Interviewer: The target is Elongator complex protein 5 from Agaricomycetes: MSSLSYLINSPNNPKAHQPLILLQSTKAQTCLPVLRSLIKPAKPPSQTLLFCFLYPPSTLTDTDFQKLDVSDNGLKIFDYTASIPGYDDQWSDHTESILSTVESAPPGTLNVIIDSLDTLASDISSTQKAYKFVRRLLTLVTARQHPSSLIAHLLPCPLLPPLTQTSLSPALLHAIAHAPALLSHIATAYMTPPPPAGPPEKFWGVFIPIAERSYESERLIFGPDGEGSSGGAWAGNGSGSGSRSGKADMREMVVEVLVRGKGDGRKRAVERTLEGWRGQCPCELEALESLKSVMLRKRVEQAAPDPTQNVSFKLSLTPSQEKSRAQVPLPYAHEGQASNTTSSSSTPATILYDPDSADDLDDDDPDEDLNI

The starting design is a 70-residue minibinder: DDREESKKLFESVSDPGLSDEEKYDKLSEFKKKYPGGSIAKRVAVFLIQDILDNRGSIPLAIAIASDFLF

The predicted pose of the binder on its target:
Amino acid sequence: MSSLSYLINSPNNPKAHQPLILLQSTKAQTCLPVLRSLIKPAKPPSQTLLFCFLYPPSTLTDTDFQKLDVSDNGLKIFDYTASIPGYDDQWSDHTESILSTVESAPPGTLNVIIDSLDTLASDISSTQKAYKFVRRLLTLVTARQHPSSLIAHLLPCPLLPPLTQTSLSPALLHAIAHAPALLSHIATAYMTPPPPAGPPEKFWGVFIPIAERSYESERLIFGPDGEGSSGGAWAGNGSGSGSRSGKADMREMVVEVLVRGKGDGRKRAVERTLEGWRGQCPCELEALESLKSVMLRKRVEQAAPDPTQNVSFKLSLTPSQEKSRAQVPLPYAHEGQASNTTSSSSTPATILYDPDSADDLDDDDPDEDLNI
Amino acid sequence: DDREESKKLFESVSDPGLSDEEKYDKLSEFKKKYPGGSIAKRVAVFLIQDILDNRGSIPLAIAIASDFLF
Repeated sequence: MSSLSYLINSPNNPKAHQPLILLQSTKAQTCLPVLRSLIKPAKPPSQTLLFCFLYPPSTLTDTDFQKLDVSDNGLKIFDYTASIPGYDDQWSDHTESILSTVESAPPGTLNVIIDSLDTLASDISSTQKAYKFVRRLLTLVTARQHPSSLIAHLLPCPLLPPLTQTSLSPALLHAIAHAPALLSHIATAYMTPPPPAGPPEKFWGVFIPIAERSYESERLIFGPDGEGSSGGAWAGNGSGSGSRSGKADMREMVVEVLVRGKGDGRKRAVERTLEGWRGQCPCELEALESLKSVMLRKRVEQAAPDPTQNVSFKLSLTPSQEKSRAQVPLPYAHEGQASNTTSSSSTPATILYDPDSADDLDDDDPDEDLNI
Repeated sequence: DDREESKKLFESVSDPGLSDEEKYDKLSEFKKKYPGGSIAKRVAVFLIQDILDNRGSIPLAIAIASDFLF
């Protein structure tokens, strides 16, 4: 049972409940399909609150917004997309209003959803103030008697590393959207197919450094050779000219899911997996049309070379760079501690979530947040 | 007033009845009328994300990024 399937279909299970859910888009792939799947009316007396700062609510739900403004259906929508500092002379910081709304919400499960936390952080013009807001908001959410969640969608920004710290939330689900072309590239150019088709330790050692170099994903999608534009686009991208209504619903993406919590995981351990997404639903990576050829077990047997042989390509990483970034402790999932086989002792789990010292997947600073 | 024009721009780029090219044209007109503003950049990010999410013209997303984000 995948983490995304569990998140969508069983959000209120106390054993698997995640109080903080971060949905991260990248420049090459949006996580909005996952966000949309979570925006739904709660069963009374529970409520869902949606705060929109960038994406008009009509783009996040296919329901009639006029009907959804009635809180009897368990979904309340607060549209702040027109409230922009510098262009609205009467702009005011909405954070205290949001906190008051959450604090006064009726008893029951409360799901608080923010469409673009990076936009809110930019509007406040202070990462520290935005972090304090999130901490206060999460405190209100976790203080409720029924399992409640804060769900935030964002692009990479300076606020993201602090949000992943255990001091903010010991339990976390962090979903990161990736283009399938990234996995195809790694499988073919580095001879390193994703699990289960290839060894997990080798795969993660190649994937993490390349994914942190966001220009590689952008080059694969947006560059002159953009394979998504003509080669394999039918499996999840518009094919370029035929952006026809409705049929693009079989669009594909890969979701990197990082789970930290008390469930089956160790206290400091992070379970990292890749899951498929097709249309409106999570799926296995093997079910993605764009990845079928690289997921065949025969290709793994034909791909004898190790990732280190692929280092000589122009996408290669220096050994020290790979080491410092690829030391993510994998596999924490159900394999136990695959290993510290590499030697240097502990792969500190905190490096991946240390917001103040590591160049995590946020090398691509928040200047991409449209904050000018 | 800039506020009304900004609201109209967001409404236009979220309108499913407009093509991505029409939305890009409206965004470009807004930038010419209000140069140096941050709203055009914000709307450009929204439009790029929407194209990546549903509509699929990668060359158009590249053009928008080139015009507004670089």

Designer: Every structure and outcome here is a computer prediction, with nothing measured in a lab.

Interviewer: In the first step, does R42Q+Q49N give stronger binding than the starting design?

Designer: No, predicted binding weakens. Both replacements shorten side chains in the binder's third helix, and R42Q removes a positive charge. Neither design has a reliable placement on the target, so contacts cannot explain the loss.

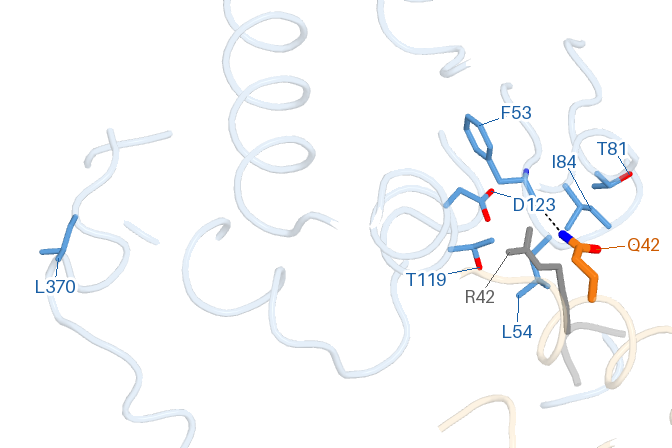
R42Q, with the old side chain gray, the new one orange and target residues, including F53, L54 and D123, blue. The close-ups each come from a single predicted structure, whose polar contacts are dashed; the text counts only contacts that most of the models share.

Interviewer: Rank R42Q+V43T+F46V against the starting design. Which binds more strongly?

Designer: The starting design is predicted to. The third helix loses a charge and an aromatic ring and gains a hydroxyl. Placement remains uncertain, and no single replacement can be blamed.

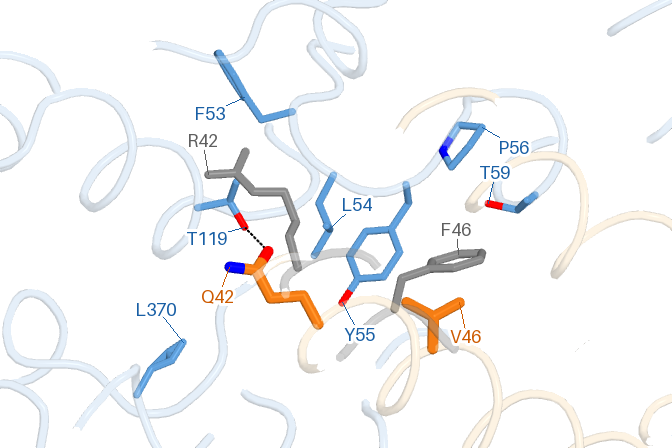
R42Q+F46V, with target residues including L54, Y55 and P56.

Interviewer: Could R42T+V45M boost binding?

Designer: No, it is expected to reduce binding, again with no dependable contacts. All three variants remove binder R42, which suggests that arginine matters, although it never changes alone. The starting sequence remains the working design.

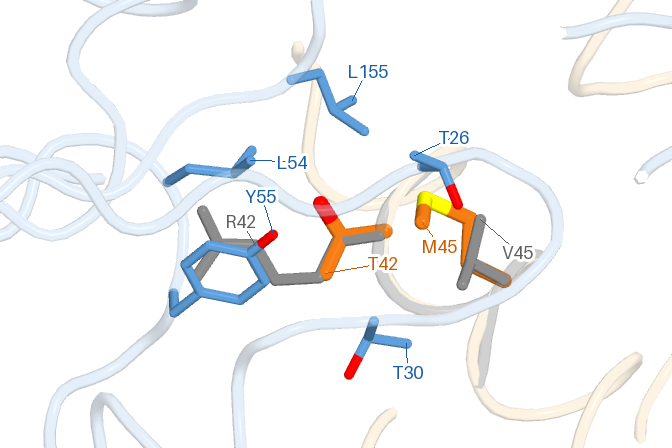
R42T+V45M near target T30, L54 and Y55, with the old binder laid onto the new pose.

Interviewer: Does S6G+K41R+P59E strengthen binding?

Designer: Yes, predicted binding is far stronger, and the binder now has a well-defined position. Its R41, in the third helix, forms a salt bridge with target D118. G6 in the first helix grazes target Y87, while E59 in the fourth just reaches target F222, G223 and P224. Arginine's broad charged group may suit the aspartate, glycine may make room, and losing proline may alter the backbone, but the credit cannot be divided. All three enter the working design.

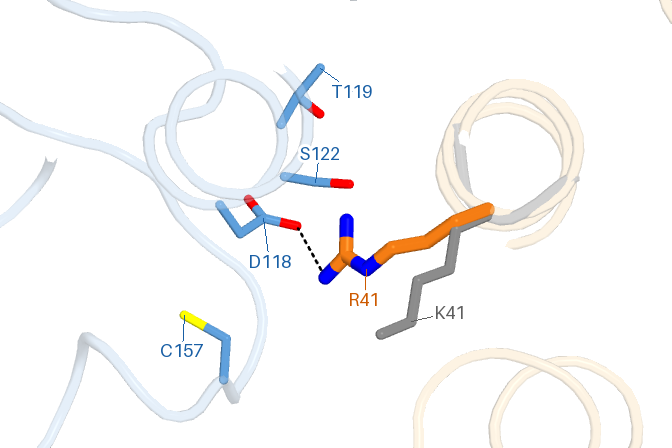
K41R near target D118, T119 and S122, with the old binder laid onto the new pose.

Interviewer: Which binds better, K7R+D53E+I58Y or the working design?

Designer: The working design, by a wide predicted margin. Its K7 rests against target Y87, and its I58 against target A28 and F222. Binder D53 touches target T30, forms salt bridges with R36 and R251, and makes a backbone hydrogen bond to R251. The variant cannot be placed reliably. Each new side chain is larger, so crowding is plausible even though the charges are preserved.

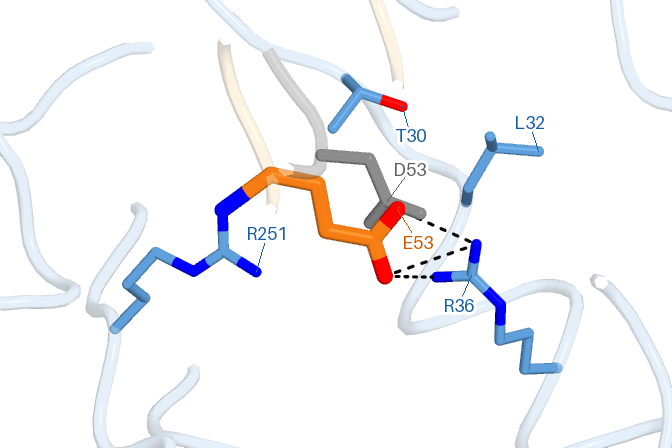
D53E, with target T30, L32, R36 and R251.

Interviewer: Could R3S improve affinity?

Designer: No, computed binding drops sharply. In the first helix, R3 lies against target Y87 and pairs with the negative charge of target D89. Serine instead hydrogen-bonds to the backbone of target G86, and the binder sits differently. This spot seems to need arginine's reach and charge.

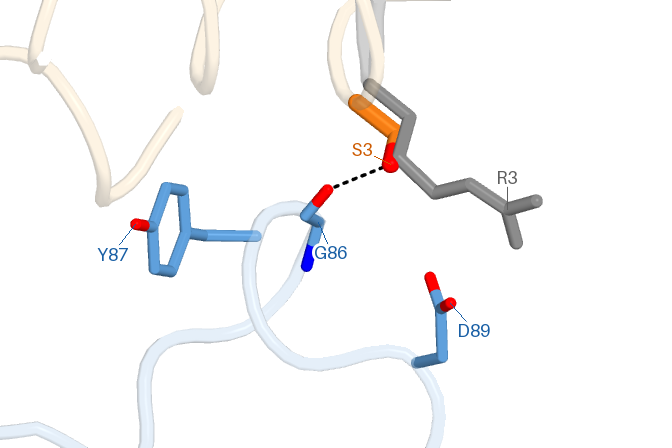
R3S near target G86, Y87 and D89, with the old binder laid onto the new pose.

Interviewer: Does F10W+D53R bring stronger binding?

Designer: No, modelled binding is much weaker. Binder F10 has no consistent partner, whereas W10 meets target Y87 in an altered pose. But R53 holds no lasting contact, so the salt bridges to target R36 and R251 disappear. A positive side chain probably repels those arginines, though this step alone cannot separate the two replacements.

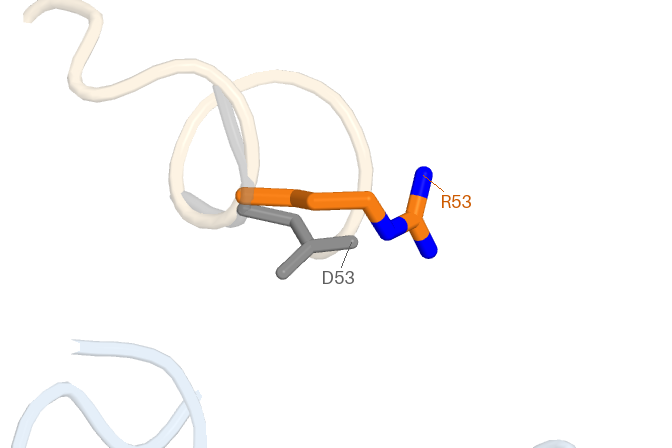
D53R, with the old binder laid onto the new pose and no target residue near enough to draw.

Interviewer: How does G6L rank against the working design?

Designer: Far below it in predicted binding. Binder G6 only brushes target Y87, and with leucine there is no trustworthy placement. A light contact need not mean spare room: the first helix may lie too close to the target for a bulky side chain here.

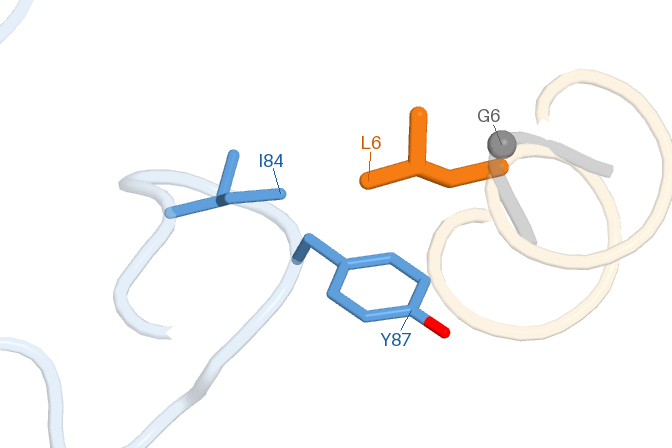
G6L near target I84 and Y87, with the variant laid onto the earlier design's pose.

Interviewer: Could L52T+I58A tighten binding?

Designer: No, binding is expected to stay about level. In the third helix, T52 keeps leucine's contacts with target A28, Q29 and T30 and adds a hydrogen bond to the T30 backbone. In the fourth, A58 still meets target A28 and F222. Keeping those partners may be why the smaller pair is tolerated. The working design retains L52 and I58.

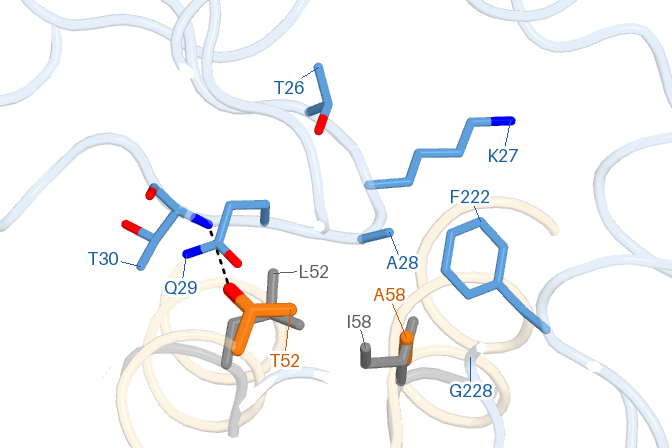
L52T+I58A, with target residues including A28, Q29, T30 and F222.

Interviewer: Does R3Y+F46I+E59N make binding stronger?

Designer: No, predicted binding weakens greatly, and the placement becomes uncertain. Tyrosine cannot reproduce the salt bridge from binder R3 to target D89. Isoleucine lacks the ring that binder F46 sets against target L54 and Y55, while E59 has only glancing contacts to lose. The result agrees with R3S, but any of the three could contribute.

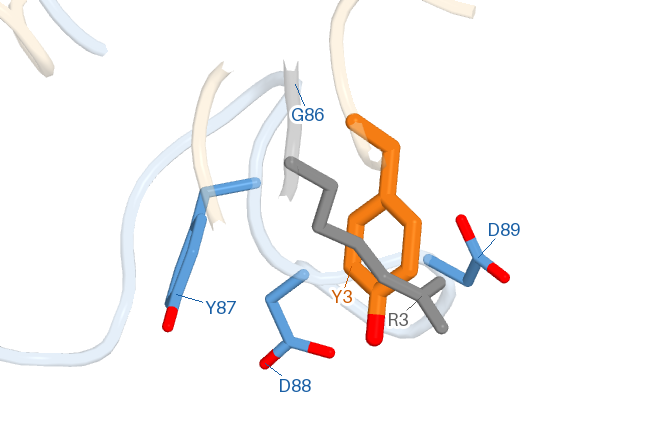
R3Y, with target G86, Y87, D88 and D89.

Interviewer: Rank F10W alone against the working design. Which is stronger?

Designer: The variant is predicted to be stronger and becomes the working design. Where phenylalanine has no regular partner, the larger tryptophan reaches from the first helix to target L54 and I84. It also hydrogen-bonds to the backbone of target T81, presumably through the ring NH that phenylalanine lacks. Elsewhere, binder S38 and I39 gain backbone hydrogen bonds to target Y87. This points to D53R as the damaging half of the earlier pair.

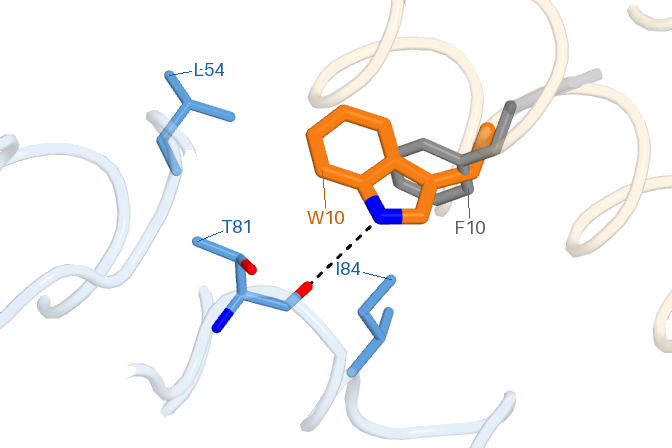
F10W, with target L54, T81 and I84.

Interviewer: Could I62G+A65V raise affinity?

Designer: Yes, computed binding improves, and both are carried forward. In the fourth helix, I62 presses against target E218 and F222, whereas glycine only skims F222. A65 hardly reaches target K27, but valine settles against both K27 and F222. Binder I48 also gains contact with target K27, and binder A61 with target F222. Shifting bulk along the helix may let it seat better, though neither replacement is tested alone.

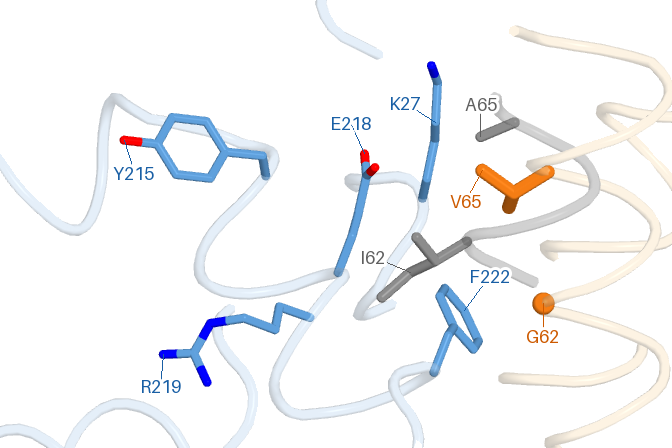
I62G+A65V, with target residues including K27, E218 and F222.

Interviewer: Does I48H+G56I bind more strongly than the working design?

Designer: No, predicted binding weakens. In the third helix, H48 keeps isoleucine's contact with target K27, hydrogen-bonds to its backbone and reaches target F222. Binder loop position 56 trades a faint contact with target W234 for one with R244. Meanwhile, binder L52 loses target A28, and binder V65 loses target F222. The local gains may come at the expense of neighboring packing, and the pair is dropped.

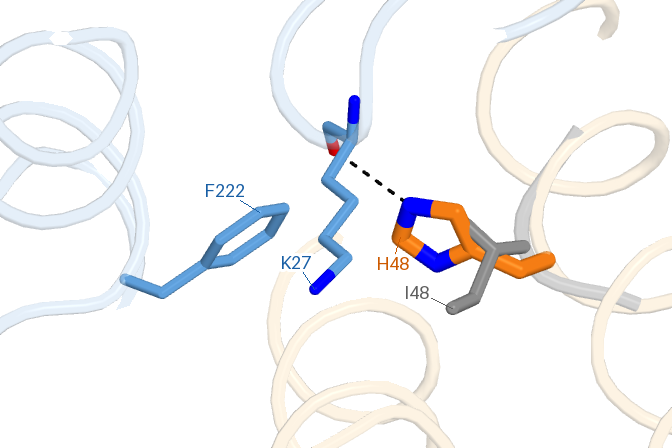
I48H, with target K27 and F222.

Interviewer: Which design is best overall?

Designer: The one carrying S6G+F10W+K41R+P59E+I62G+A65V, with a confidently modelled interface and far stronger predicted binding than the start: DDREEGKKLWESVSDPGLSDEEKYDKLSEFKKKYPGGSIARRVAVFLIQDILDNRGSIELAGAIVSDFLF

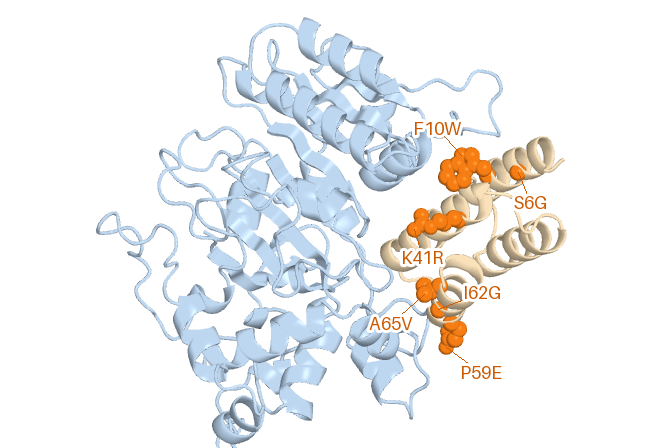
The whole final complex, with the target pale blue, the binder pale orange and side chains that differ from the start as orange spheres.

Interviewer: What does this target want from a binder?

Designer: In the first helix, the predictions favor arginine at position 3 for target Y87 and D89, a small residue at 6, and tryptophan at 10 for target L54, T81 and I84. Binder D2, K7, S38 and I39 also gather around target Y87.

In the third helix, they favor aspartate at 53, facing target R36 and R251. The final model also pairs binder R42 with target D123, rests the ring of binder F46 on target L54, Y55 and P56, and has binder Q49 hydrogen-bonding to target S25, T26 and T30. Those three look worth keeping, although they change only in combinations.

Around target K27, A28 and F222, the predictions favor nonpolar packing from binder positions 48, 52, 58, 61 and 65. Glycine at 62 with valine at 65 helps, and smaller residues at 52 and 58 are tolerated together.

They argue against losing the arginine at 3, adding bulk at 6, reversing the charge at 53, or enlarging 7, 53 and 58 together.